The target is a DUF4268 domain-containing protein from Flavobacteriales.

Target sequence: MYQYYFRPGYQSEELLIDVFGGAEKESFFPDFMEAIKEINPKMIDILDLWMNDEVLMTIDSDAGTFTVSKDIWGFAFIMADNNQEGLHRINSILEKAQQFEKVDVDFENYK

Starting binder: SERLERIRKFFSGRRKRFVLRFGEEADILFDRLEKAESDEEIEEVLDEMIEFLRENLSPEKVRKILEKAGL

Modelled complex:
Amino acid sequence: MYQYYFRPGYQSEELLIDVFGGAEKESFFPDFMEAIKEINPKMIDILDLWMNDEVLMTIDSDAGTFTVSKDIWGFAFIMADNNQEGLHRINSILEKAQQFEKVDVDFENYK
Amino acid sequence: SERLERIRKFFSGRRKRFVLRFGEEADILFDRLEKAESDEEIEEVLDEMIEFLRENLSPEKVRKILEKAGL
């Protein structure tokens, strides 16, 4: 079970998907890619920031391009430059996915 | 000290993800950590960062973070 917020960044109007629970599991990325398979996701780049224990994956899809970042702390973020529609579509898919649980937040908390 | 500088770099290198998760409170702590000029100041900020982590993460996650950092 992976838990997430669909929320703006702090002091930003741009939305992101903040996977705050379960993302430290090695199964996270395969399970995420399976959950969104209907938009035909394809990893087109991977950047290993080994000094900071981070991985940044760039994914192309029918919903456009977005990134998934993951670290060893269990913080994972799905973000997209100039593709807010794609993030909305991904959120809609995750709301129906068995392994993902959306936790509602008040966007005013991020202003 | 060399040890405290290494610990400072460990946290500073991971600042972006913590701030993205935790916002301004984390950003203020990292700013203080990066601007600390003495071992005493570094230790004081690290104590506050550890308390922040314990308030916001599970004991298991805090333990793993501290172990990786060398604390």

All structures and binding effects described here are computed predictions, not measurements.

## Step 1: Leu20→Pro

Binder Leu20, in helix 1, packs against target Phe77 and Met79, and its backbone hydrogen-bonds to target Arg7. With proline, predicted binding is greatly reduced. The model cannot place the binder reliably, probably because proline distorts the helix and removes leucine's hydrophobic reach.

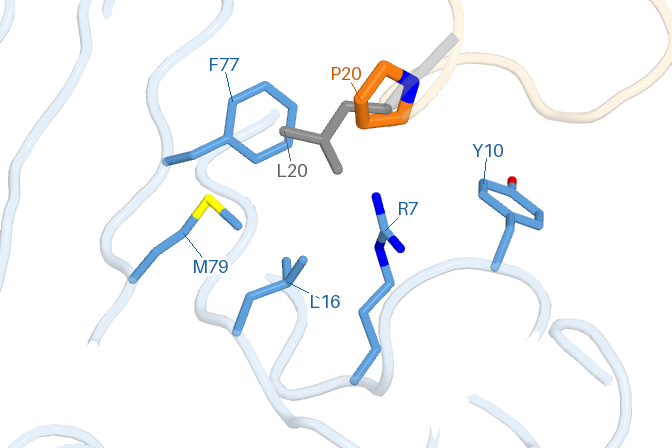
Leu20→Pro, laid onto the earlier pose near target Arg7, Phe77 and Met79, with the old side chain gray, the new one orange and target residues blue. Each close-up shows one of several predicted models, with close polar atoms joined by dashes; the discussion ignores those that don't recur across predictions.

## Step 2: Glu25→Pro

Binder Glu25, in helix 2, has no lasting contact with the target. Predicted binding is essentially unchanged, and the starting design remains the running best. Proline makes no contact either, and likely fits because helices tolerate it near their start.

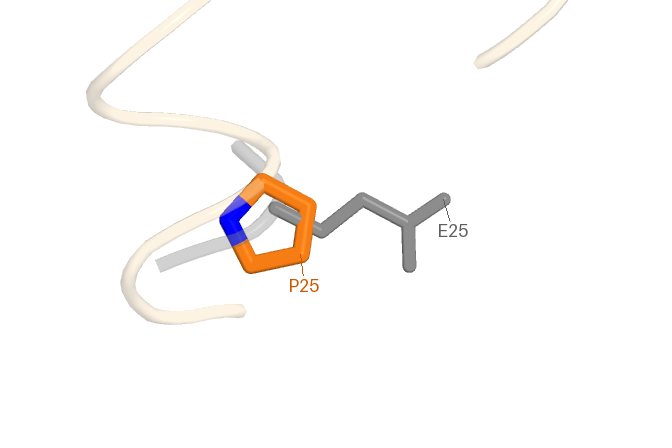
Glu25→Pro, with no target residue close enough to draw.

## Step 3: Gly13→Arg

Binder Gly13, in helix 1, makes a backbone hydrogen bond to target Asn52. The variant ranks better and becomes the running best. Arg13 trades that bond for packing on target Met51, while binder Arg17 gains a salt bridge to target Asp71. The added contact surface may help, as may arginine's greater preference for helices.

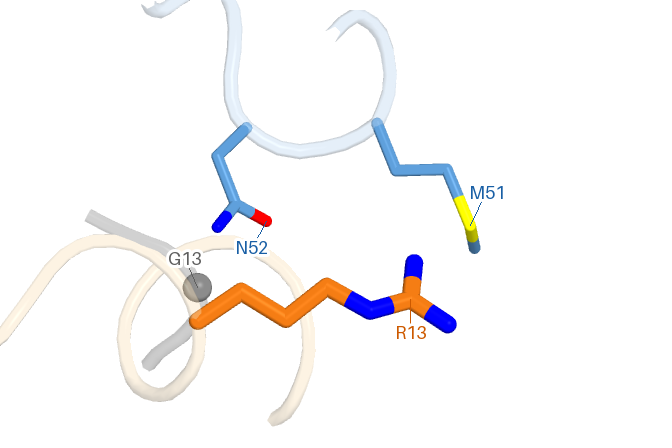
Gly13→Arg beside target Met51 and Asn52.

## Step 4: Glu25→Pro

The proline change is now made on the Arg13 design, where binder Glu25 still sits clear of the target. Computed binding stays about level, so the change is not kept. Pro25 again finds no steady partner.

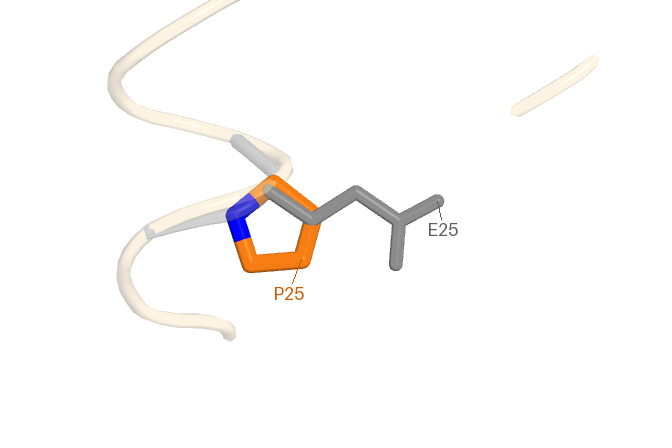
Glu25→Pro, with no target residue within drawing range.

## Step 5: Arg14→Val + Arg17→Glu + Gly23→Arg

Binder Arg14 forms a salt bridge with target Asp53, packs on Asn52 and Trp73, and hydrogen-bonds to the backbone of Met51 and Asn52. Binder Arg17 lies against target Glu54, Ser69, Asp71 and Phe77, and the binder's loop residue Gly23 grazes target Tyr10.

Computed binding goes down sharply, and no dependable pose emerges. Losing two arginines at an acidic surface is a likely cause, though this step cannot separate the three changes.

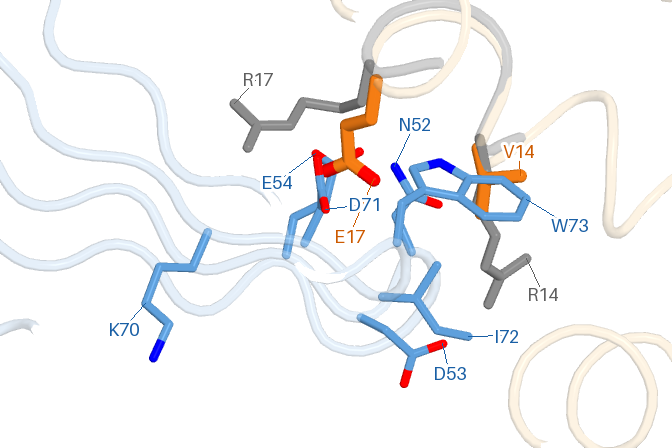
Arg14→Val and Arg17→Glu, laid onto the earlier pose near target Asp53, Glu54, Asp71 and Trp73.

## Step 6: Leu20→His

In the running best, binder Leu20 rests on target Phe77 and keeps its backbone bond to Arg7. Histidine ranks far worse, leaving the binder's placement uncertain. Taken with the proline result, this suggests that the site needs leucine's shape and nonpolar surface as well as an intact helix.

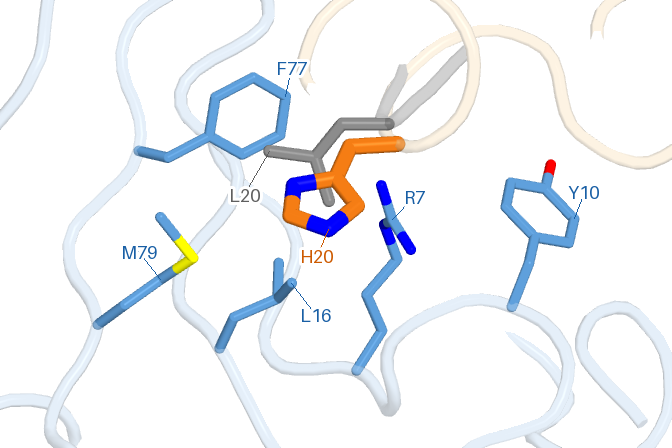
Leu20→His near target Arg7, Leu16, Phe77 and Met79.

## Step 7: Phe10→Trp + Val19→Lys + Arg21→Glu

In helix 1, binder Phe10 packs on target Ile72, and binder Val19 brushes target Tyr10. Binder Arg21 pairs with target Asp18, packs on Phe20 and Phe75, and bonds through its backbone to target Tyr10.

The variant is predicted to bind worse. Trp10 shifts to target Trp73, and Lys19 remains marginal. Glu21 keeps the backbone bond and the Phe75 contact but puts a negative charge beside Asp18. That repulsion is a plausible cause, although no change is isolated.

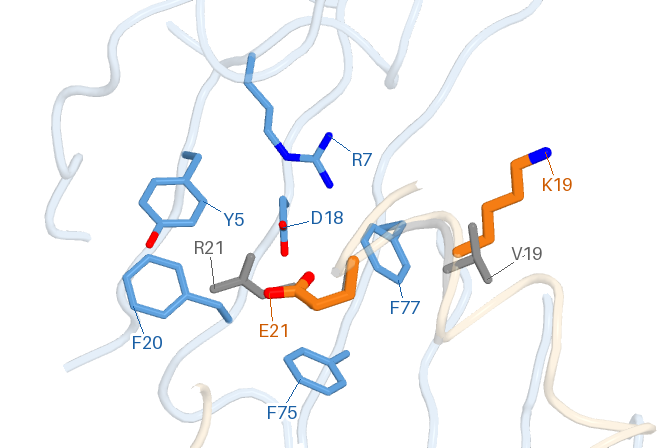
Arg21→Glu and Val19→Lys near target Asp18, Phe20, Phe75 and Phe77.

## Step 8: Arg17→Glu

Besides its packing, binder Arg17 makes a salt bridge to target Asp71 and hydrogen bonds to Ser69 and the Phe75 backbone. Reversing its charge is expected to hurt badly. Glu17 still touches target Glu54 and Asp71, but loses those bonds and likely repels Glu54. This change alone could account for much of the loss in step 5.

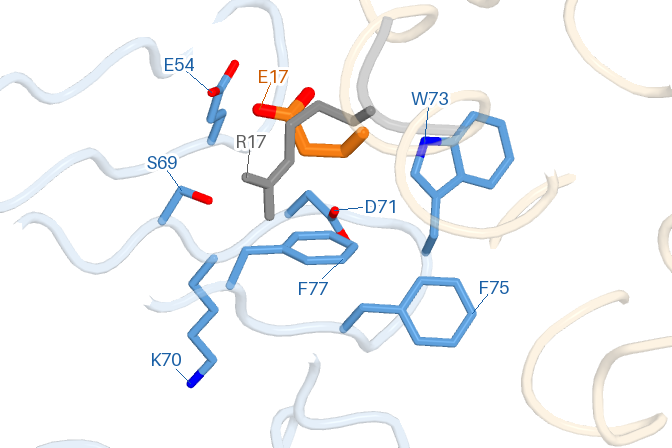
Arg17→Glu among target Glu54, Ser69, Asp71 and Phe77.

## Step 9: Phe10→Tyr + Glu25→Pro + Lys68→Tyr

Binder Phe10 touches target Ile72, Glu25 has no partner, and Lys68, in helix 4, forms a salt bridge with target Asp53. Predicted binding is improved, and all three changes enter the running best.

Binder Tyr10 now packs on target Trp73, and Tyr68 on Ile72. Binder Arg21 adds packing on target Asp18, while Arg17 loses its packing on Ser69. Since Pro25 was neutral alone, the tyrosines covering this hydrophobic loop are the likelier contributors, but neither is tested separately.

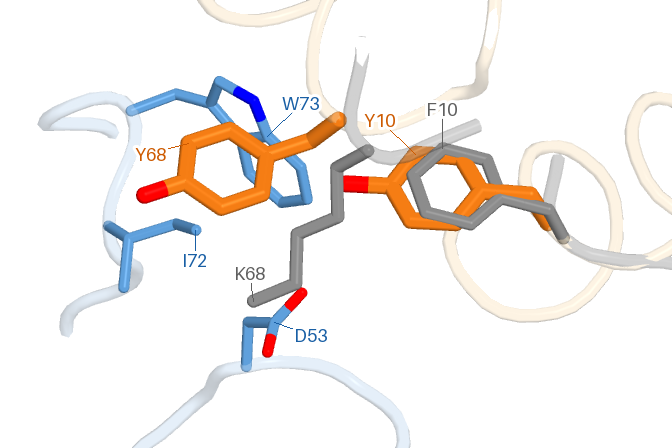
Phe10→Tyr and Lys68→Tyr around target Asp53, Ile72 and Trp73.

## Step 10: Leu57→Ile

Binder Leu57 reaches from a loop to target Phe75. Isoleucine ranks worse. It loses that contact, perhaps because branching closer to the backbone leaves it poorly placed to reach the ring. A new hydrogen bond from binder Lys61 to the target Phe20 backbone apparently does not compensate.

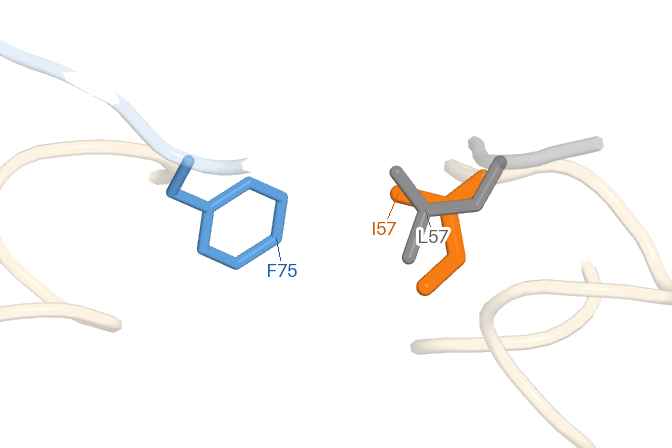
Leu57→Ile beside target Phe75.

## Step 11: Glu24→Lys

Binder Glu24, at the start of helix 2, holds no steady contact with the target. With lysine, computed binding goes up, making this the running best.

Lys24 packs on target Tyr10 and makes a backbone-to-backbone hydrogen bond with Asn109. Binder Val19 gains packing on target Tyr10, and Leu20 on Leu16. The backbone bond from binder Arg21 switches from target Tyr10 to Tyr110. The gain probably reflects this wider interface, perhaps aided by a positive charge facing an acidic target.

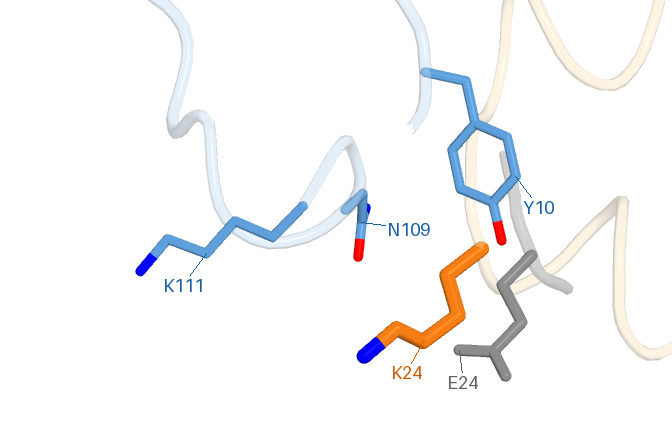
Glu24→Lys near target Tyr10, Asn109 and Lys111.

## Step 12: Ala26→Met

Binder Ala26, in helix 2, does not engage the target. Methionine ranks about the same and is not carried forward. The longer side chain also makes no lasting contact, which likely explains the lack of effect.

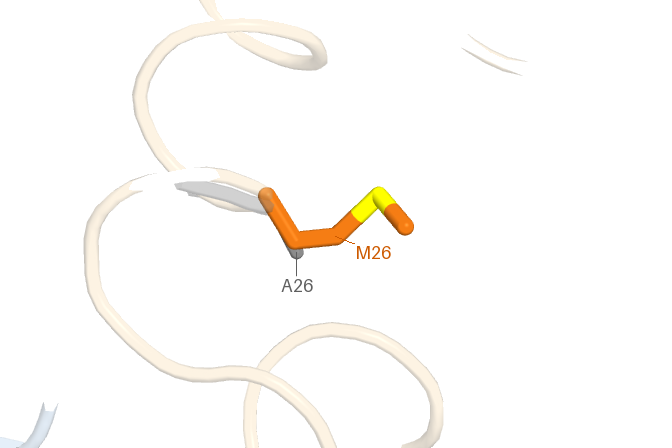
Ala26→Met, with no target residue near enough to show.

## Step 13: Arg21→Asn

Binder Arg21 now packs on target Asp18, Phe20, Phe75 and Phe77, with a salt bridge to Asp18 and hydrogen bonds to the Val19 backbone and Tyr110. Asparagine is predicted to bind far worse.

Asn21 retains only Phe75 and Phe77. Binder Phe18, Val19 and Leu20 also lose packing, despite new contacts from binder Tyr10 and Lys61. Like glutamate in step 7, asparagine lacks the length and positive charge that seem to suit this site.

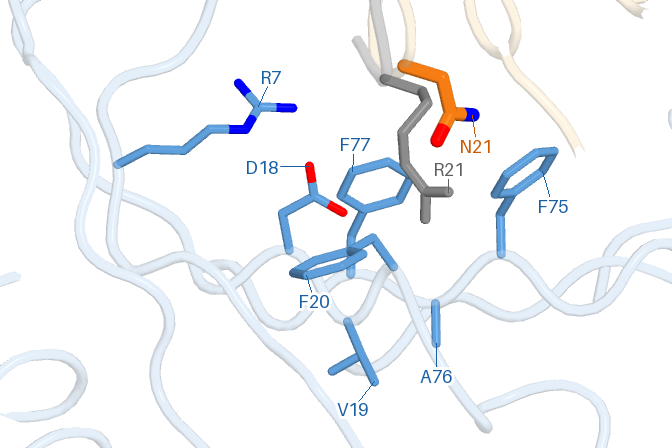
Arg21→Asn among target Asp18, Val19, Phe20, Phe75 and Phe77.

## Step 14: Lys61→Val

Binder Lys61, in helix 4, forms a salt bridge with target Glu24 and leans on Trp73. Valine reduces predicted binding. It keeps the Trp73 contact but cannot pair with the acid, a likely reason for the drop. Binder Tyr10 gains a hydrogen bond to target Asp53, but binder Arg21, Lys24 and Pro25 lose their links to target Asn109 and Tyr110.

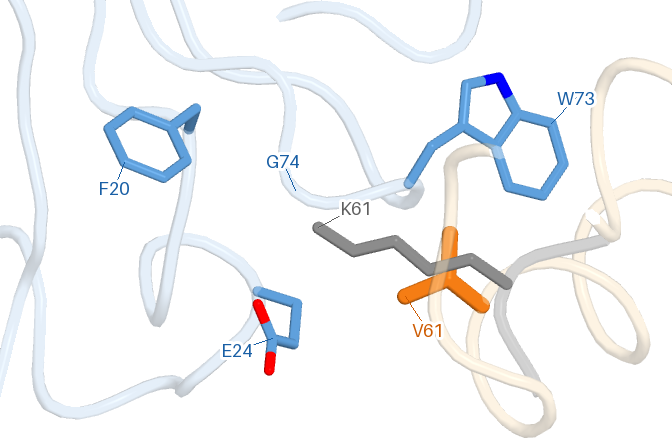
Lys61→Val near target Glu24 and Trp73.

## Step 15: Arg13→Glu + Arg17→Tyr + Asp27→Tyr

Binder Arg13 packs on target Met51, and Arg17 now forms salt bridges with both target Glu54 and Asp71. Binder Asp27, in helix 2, packs on and hydrogen-bonds to target Tyr10. The combination ranks far worse, with no convincing placement on the target. Losing Arg17 is a likely factor, given step 8, but the other changes may contribute.

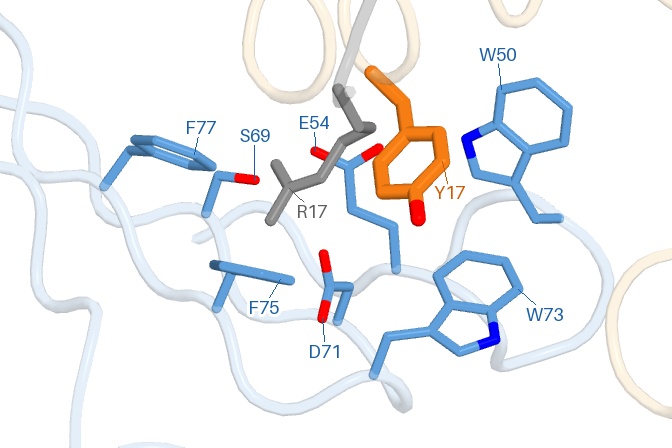
Arg17→Tyr near target Glu54, Ser69, Asp71 and Phe77.

## Step 16: Lys24→Met

Binder Lys24 lies against target Tyr10, with its backbone bonded to Asn109. Methionine is expected to hurt. Met24 makes no steady contact, and the gains at binder Val19, Leu20 and Arg21 from step 11 are reversed. Since neither glutamate nor methionine supports that arrangement, lysine's positive charge may matter, although it makes no salt bridge that would explain why.

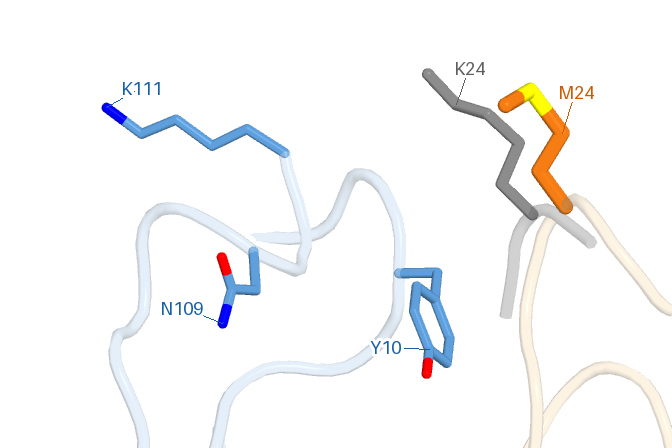
Lys24→Met near target Tyr10, Asn109 and Lys111.

## What the predictions favor

The overall best is the design from step 11, carrying Phe10→Tyr + Gly13→Arg + Glu24→Lys + Glu25→Pro + Lys68→Tyr. It is predicted to bind far better than the start, with a confidently modelled interface.

Final binder: SERLERIRKYFSRRRKRFVLRFGKPADILFDRLEKAESDEEIEEVLDEMIEFLRENLSPEKVRKILEYAGL

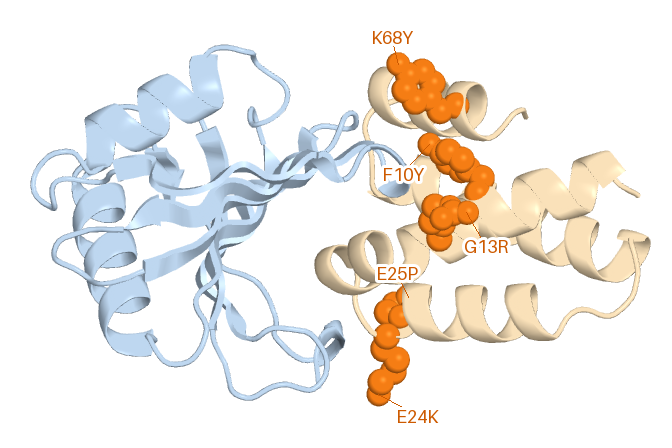
The final complex, with the target pale blue, the binder pale orange and side chains that differ from the start as orange spheres.

The predictions favor long, positively charged side chains that pair with the target's acids while packing on its aromatic rings. Binder Arg17, at target Glu54 and Asp71, and Arg21, at Asp18, have the strongest support. Binder Lys61 serves target Glu24 similarly. Binder Arg14 pairs with target Asp53, though it is never changed alone.

The hydrophobic contacts appear to depend on shape, with leucine preferred at binder position 20, against target Phe77, and at 57, against Phe75. At the edges, binder Arg13 on target Met51 and Lys24 on target Tyr10 each improve predicted binding. Tyrosines at binder positions 10 and 68 appear to suit target Trp73 and Ile72, on joint evidence only. Binder positions 25 and 26 tolerate the changes tried.

The predictions argue against acidic residues at binder positions 17 and 21, short neutral ones at 21 and 61, proline or histidine at 20, isoleucine at 57, and glutamate or methionine at 24.